The target is the dissimilatory-type sulfite reductase subunit gamma from Desulfovibrionaceae.

Target sequence: MAEVTYKGKSFEVDEDGFLLRFDDWCPEWVEYVKESEGISDISPDHQKIIDFLQDYYKKNGIAPMVRILSKNTGFKLKEVYELFPSGPGKGACKMAGLPKPTGCV

Starting minibinder sequence: NNKEIKRLIYLVLKLAEKSGLAKKAVDYQKRFFEKAIKEDKFSKSIIQQLIYFIEALPDPFKDKLKKNKMFRKLFGY

Structure prediction before any mutation:
Amino acid sequence: MAEVTYKGKSFEVDEDGFLLRFDDWCPEWVEYVKESEGISDISPDHQKIIDFLQDYYKKNGIAPMVRILSKNTGFKLKEVYELFPSGPGKGACKMAGLPKPTGCV
Amino acid sequence: NNKEIKRLIYLVLKLAEKSGLAKKAVDYQKRFFEKAIKEDKFSKSIIQQLIYFIEALPDPFKDKLKKNKMFRKLFGY
Repeated sequence: MAEVTYKGKSFEVDEDGFLLRFDDWCPEWVEYVKESEGISDISPDHQKIIDFLQDYYKKNGIAPMVRILSKNTGFKLKEVYELFPSGPGKGACKMAGLPKPTGCV
Repeated sequence: NNKEIKRLIYLVLKLAEKSGLAKKAVDYQKRFFEKAIKEDKFSKSIIQQLIYFIEALPDPFKDKLKKNKMFRKLFGY
């Protein structure tokens, strides 16, 4: 377990930098991950993916499989990498505040 | 069999640079996999990330991988 401080706000994270508790998620978390990922701006497309991931996690208790993400958002896997350079797991799920998705995909 | 995984990673990264994928994504994946190569450590999550990245390549570039032994093992060819 570790702690990240960003603009005066502290977040508990796992060893891979994923938010330890989904309920700690807030807009500052998105800004922190955006900067660490080198993303200039959070576009409507980023938000669409983040919203889907959070809604799915709230309903199901786990992160969706990548095929489910692609099917429901309409973004192909290459487009997810264009939006989140670290990919659907370390990028998109992390920014959405989901726990580390190891074993889910 | 770490030598074969490393060969596949180097080939994938070369192909990705020419593939038209976003430069930021290619650069991130390059740093990620080069770290794994230096550590000589290829966990299940690292292999899964490699599989995802390969799947993101355009089909012509994926077709160039079909002769690679490790690709064939991972993708069932």

Every structure and every verdict on binding below came from computation rather than experiment.

The first design combined A25P and F32Y in the binder's second helix, where A25 lay against target Y81 and P85 and F32 against target K90. The predicted effect on binding was unfavorable. The variant had no reliable placement on the target, and the starting sequence remained the working design. Proline lacks the backbone NH that a helix uses for hydrogen bonding, which made it a plausible cause, but its effect could not be separated from that of the tyrosine.

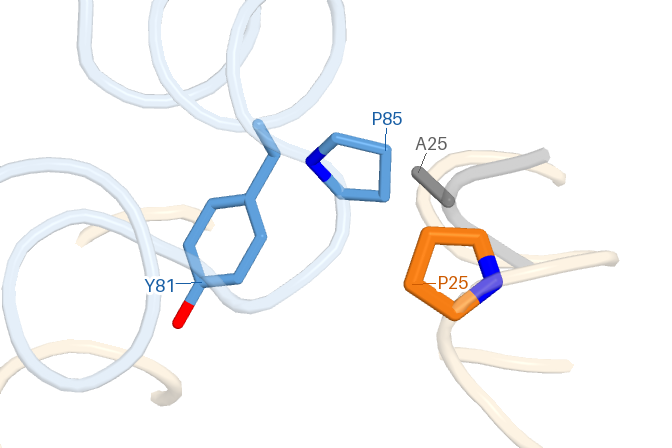
A25P beside target Y81 and P85, with the old side chain in gray, the new one in orange and target residues in blue. These views use one predicted model apiece and draw its polar contacts as dashes; the text goes by what most predictions agree on, which may be fewer bonds.

K24I changed a lysine in the second helix that hydrogen-bonded to the backbone of target G38 and rested on P85. With this change, the binder was predicted to bind less tightly. No dependable bound structure emerged, and K24 was kept. Isoleucine has no side-chain donor for a backbone carbonyl, and its short, branched shape may have suited this position less well than a long, flexible lysine.

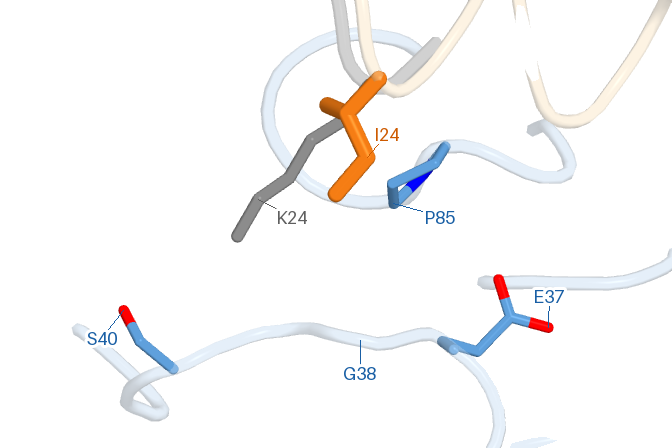
K24I with target E37, G38, S40 and P85.

Q48Y placed an aromatic ring in the binder's third helix, where glutamine had touched V105, the target's C-terminal residue. Predicted affinity worsened, and the change was set aside. The complex could not be modelled with confidence, so the cause was uncertain. A rigid ring may have been harder to accommodate beside the end of the target chain.

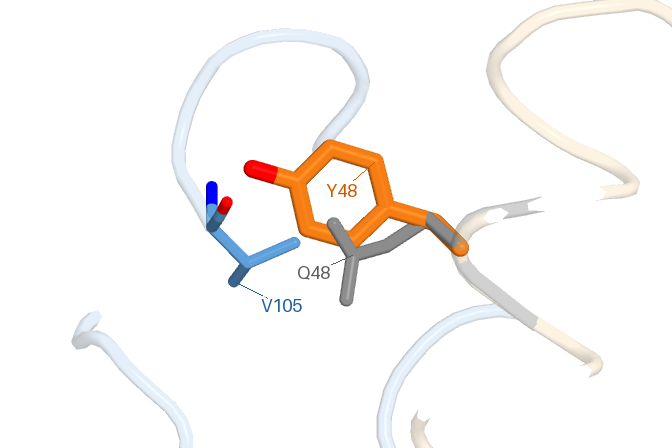
Q48Y laid onto the earlier design's pose, near target V105.

The next design paired Y28Q with Y52K. Binder Y28, in the second helix, had lain along target P85 and S86, while Y52, in the third, covered V66, P88 and V105. The variant's computed affinity decreased. It found no well-defined binding position, and neither change was kept. Two rings had been removed together and a charge introduced opposite nonpolar residues, so the loss could not be assigned to either position.

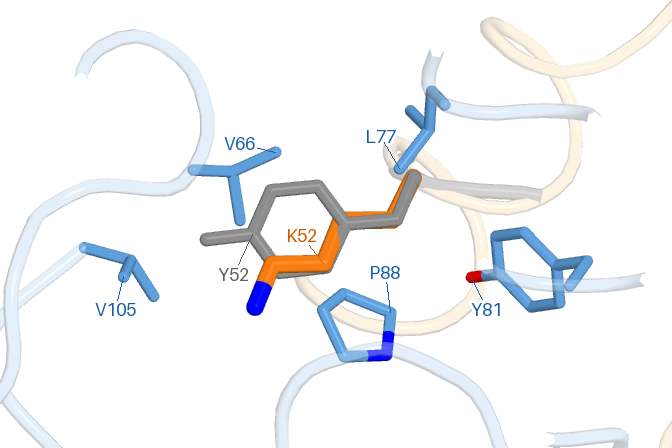
Y52K laid onto the earlier design's pose, with target V66, L77, Y81, P88 and V105.

L21F enlarged a binder loop residue that leaned on target K78. In predicted binding, this design was probably indistinguishable from the working design. The phenylalanine retained K78 and also reached Y81, while binder Y52 gained a hydrogen bond to the backbone of target V105. The loop evidently had room for a ring, but the added contacts brought no clear benefit, and leucine stayed.

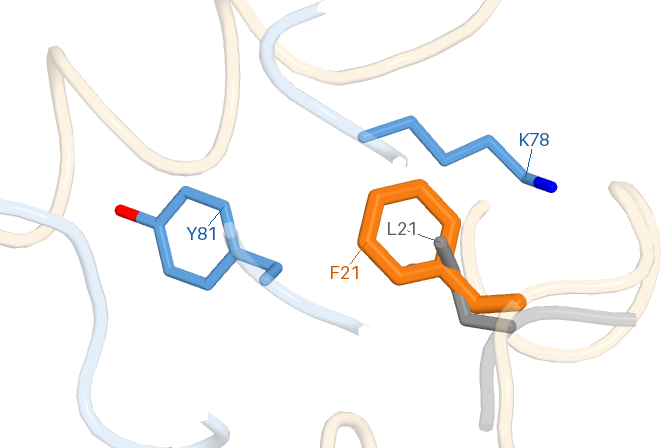
L21F with target K78 and Y81.

Y52N put a small amide in place of the third-helix tyrosine that spanned target V66, P88 and V105. The predicted effect on binding was strongly favorable, and this became the working design. Of those target residues, the asparagine touched only P88. The contacts alone did not explain the gain. One possibility was that the bulky ring had prevented the rest of the binder from seating well.

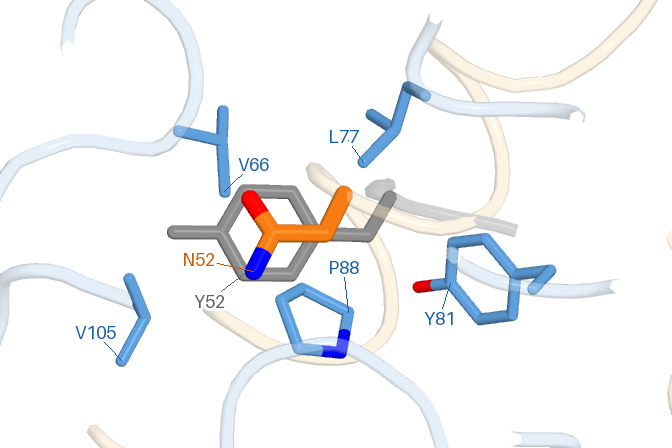
Y52N with target V66, L77, Y81, P88 and V105.

I5L exchanged one aliphatic side chain for another in the binder's first helix, at a position with no lasting contact with the target. With it, the binder was expected to bind about as tightly as before. Leucine likewise stayed clear of the target. Elsewhere, binder K24 regained its hydrogen bond to the G38 backbone and N52 lost touch with P88. A conservative change away from the interface apparently mattered little, and it was not carried forward.

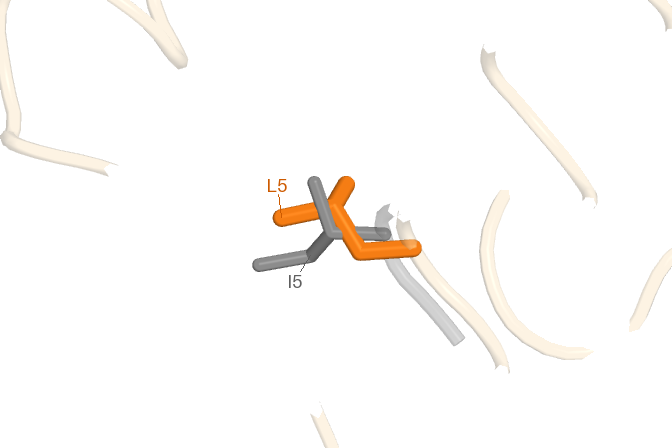
I5L, with no target residue close enough to be drawn.

Q29H and F32E were made together in the second helix. In the working design, Q29 lay against target Y81 and hydrogen-bonded to the backbone of P85 and S86, while F32 rested on K90. Predicted affinity improved greatly, and both changes joined Y52N in the working design.

The histidine kept the glutamine's interactions and added close contact with S86, and the glutamate formed a salt bridge with K90. Binder Y28 lost its contact with P85, and Q49 its hydrogen bond to the S86 backbone. An imidazole offers both a flat face and polar nitrogens, while a carboxylate complements lysine's charge as a phenyl ring cannot. Either or both could have produced the gain.

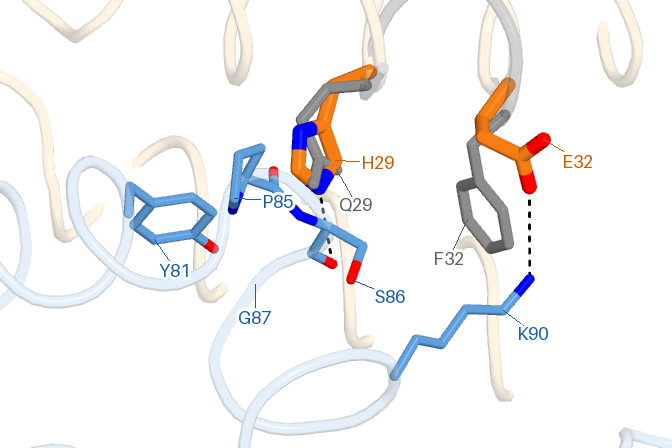
Q29H and F32E with target Y81, P85, S86, G87 and K90.

H29N then altered the histidine alone, which sat against target Y81 and S86 and bonded to the backbone of P85 and S86. The variant's predicted affinity fell sharply, so H29 was retained. Asparagine only grazed Y81 and P85, and the hydrogen bonds were gone. Since both glutamine and histidine had made those bonds, polarity alone seemed insufficient. The side chain probably also needed enough length to reach the target loop.

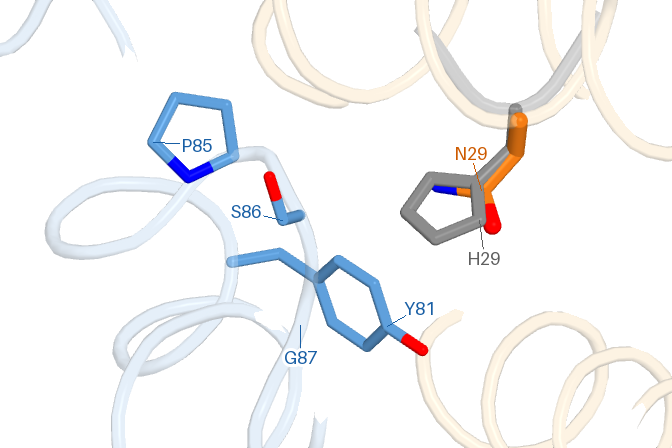
H29N with target Y81, P85, S86 and G87.

F53Y and E55P both fell in the third helix. Binder F53 lay against target Y81 and hydrogen-bonded to it through its own backbone, whereas E55 only brushed L77. By prediction, this design was probably a looser binder than the working design, and it was dropped. Y53 preserved the interactions with Y81, P55 settled against L77, and the backbone of N52 gained a hydrogen bond to Y81. However, H29 lost its bond to the P85 backbone. Proline may have distorted the helix and shifted the interface, although the new hydroxyl could also have contributed.

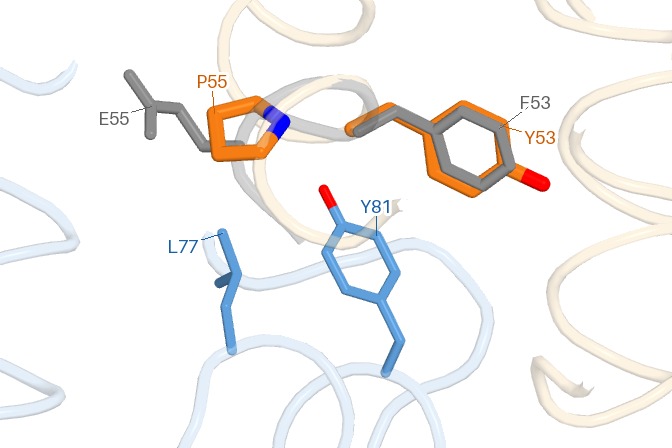
F53Y and E55P with target L77 and Y81.

E55L replaced the same glutamate, at the fringe of target L77, with a nonpolar residue that favors helices. The computed effect on binding was essentially null, and E55 stayed. Leucine came only into glancing contact with V66 and L77. The position appeared too peripheral for a hydrophobic side chain to bury much surface, and its negative charge appeared dispensable.

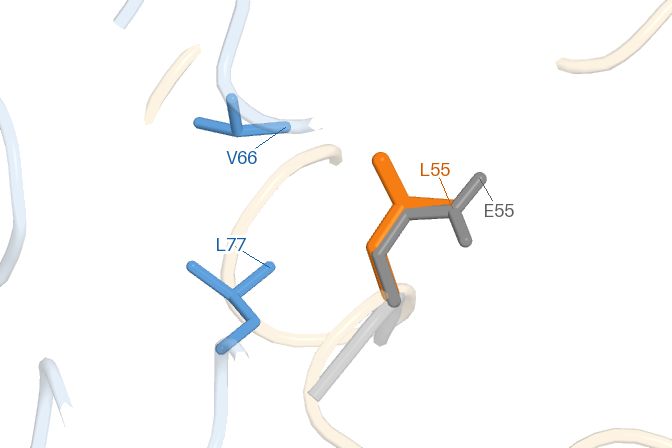
E55L with target V66 and L77.

A22D and E32K were introduced as a pair. Binder A22, in a loop, touched target E82, and E32 formed the salt bridge with K90. With these changes, the binder was predicted to bind far less tightly. No trustworthy arrangement of the complex remained, and both were discarded. Each change set like charges face to face, aspartate by E82 and lysine by K90. Repulsion was therefore a likely explanation, though the share of each site was unknown.

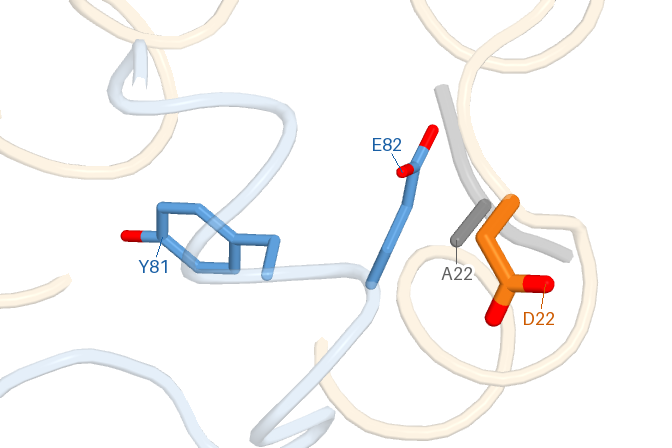
A22D laid onto the earlier design's pose, with target Y81 and E82.

N52I put a branched hydrocarbon where the third-helix asparagine touched target P88. Modelled affinity worsened, and asparagine was kept. Isoleucine contacted a broad patch made of V66, L77, Y81, P88 and V105, but binder H29 lost its hydrogen bond to the P85 backbone. Both tyrosine and isoleucine had thus touched more of the target than asparagine and fared less well. Filling this space may have come at the expense of the fit along the second helix.

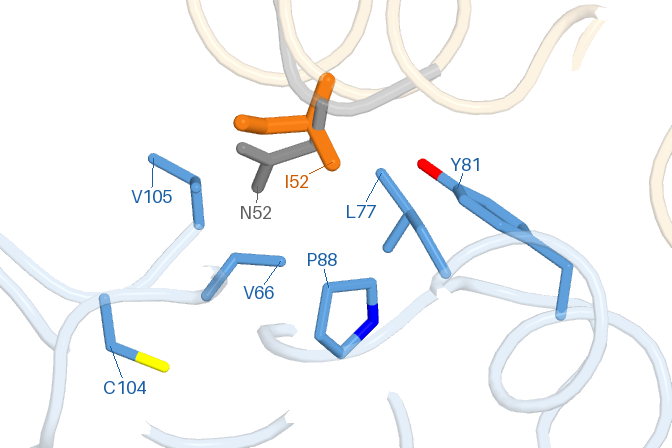
N52I with target V66, L77, Y81, P88, C104 and V105.

A25G removed the methyl group with which the second helix met target Y81 and P85. The variant's predicted affinity decreased steeply. Its position on the target became uncertain, and A25 was retained. The methyl probably filled a small nonpolar space between the two target rings. Glycine also makes a helix more flexible, so packing and helix stability may both have suffered.

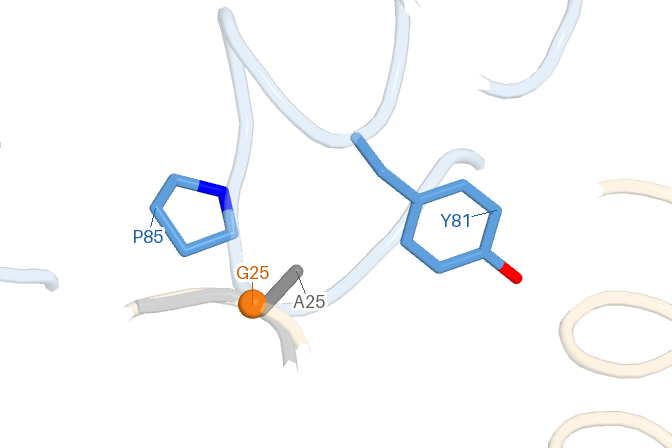
A25G laid onto the earlier design's pose, with target Y81 and P85.

A56Q lengthened a third-helix alanine that nestled against target L77 and Y81. The prediction marked this design as probably much looser in binding than the working design, and it was not adopted. There was no reliable complex in which to examine the glutamine. Alanine's contacts suggested that the helix passed close to the target here, leaving little room for a longer side chain and few partners for an amide.

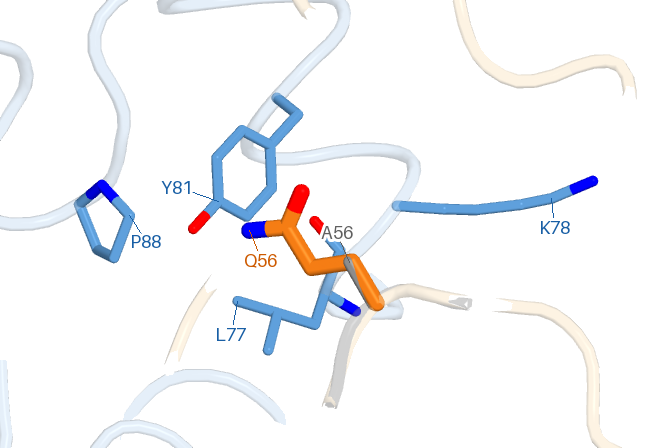
A56Q laid onto the earlier design's pose, with target L77, K78, Y81 and P88.

A56Y offered an aromatic ring to the same target residues, L77 and Y81, in place of the alanine methyl. The predicted effect on binding was strongly unfavorable. Again no convincing bound structure was obtained, and A56 stayed. A ring might in principle have packed well on leucine and tyrosine, so the similar results for glutamine and tyrosine pointed to size as the probable limit.

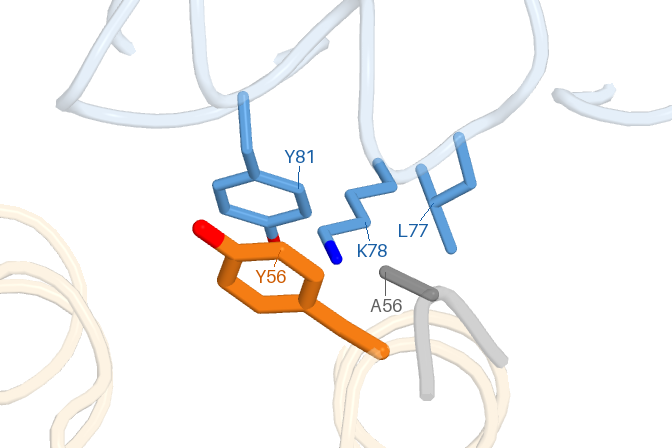
A56Y with target L77, K78 and Y81.

A25L and Y28L placed leucines on neighboring turns of the second helix, where A25 met target Y81 and P85 and Y28 lay against S86. With both, the binder was expected to bind far less tightly. The variant adopted no dependable position on the target and was set aside. Leucine may have overfilled the space that alanine occupied, but the loss of the Y28 ring could also have been responsible.

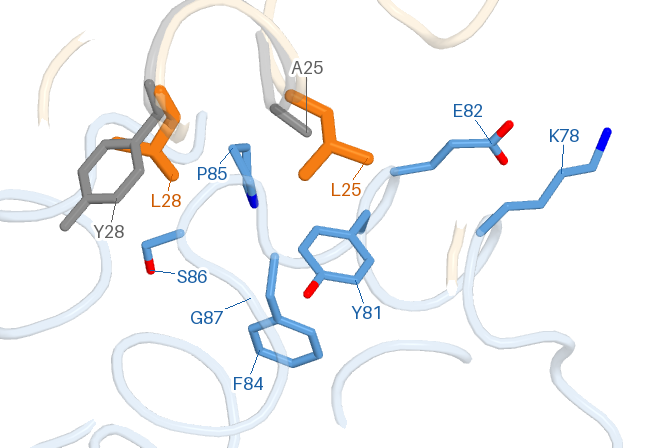
A25L and Y28L laid onto the earlier design's pose, with target residues including Y81, E82, P85 and S86.

The best design overall carried Y52N, Q29H and F32E. It was predicted to bind far better than the starting sequence, and its interface was modelled with confidence.

Final sequence: NNKEIKRLIYLVLKLAEKSGLAKKAVDYHKREFEKAIKEDKFSKSIIQQLINFIEALPDPFKDKLKKNKMFRKLFGY

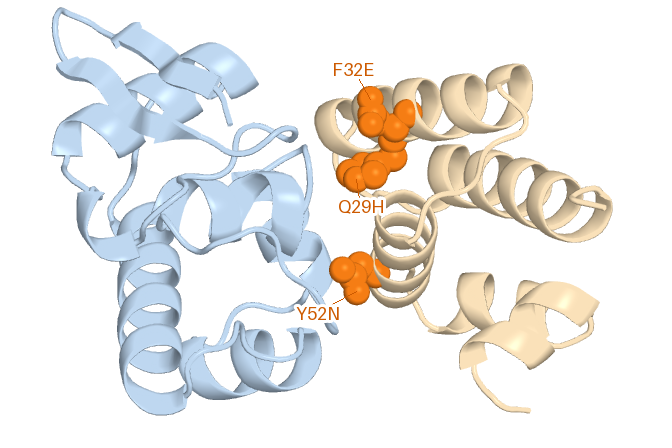
The whole final complex, with the target in pale blue, the binder in pale orange and the side chains that differ from the start as orange spheres.

The predictions favored a binder whose second and third helices fitted closely around target Y81 and the loop containing P85, S86 and P88. At binder position 29 they favored a hydrogen-bonding side chain long enough to reach that loop's backbone. Histidine there, together with a glutamate at 32 facing target K90, was the best combination tried. Alanine was preferred at 25 and 56, on either side of Y81, and the small, polar asparagine at 52. The best design also retained F53 against Y81 and Y28 against S86, though neither was changed alone. K24 and Q48 each fared better than the one replacement tried, while positions 5, 21 and 55 tolerated a nonpolar substitution without clear gain.

The predictions argued against bulk at 56, glycine at 25, asparagine at 29 and large hydrophobic residues at 52. Less certainly, because these came in paired changes, they argued against leucine at 25, proline in the contacting helices, and like charges opposite target E82 and K90. On this surface, they favored side chains of the appropriate size and reach over those that simply touched more of the target.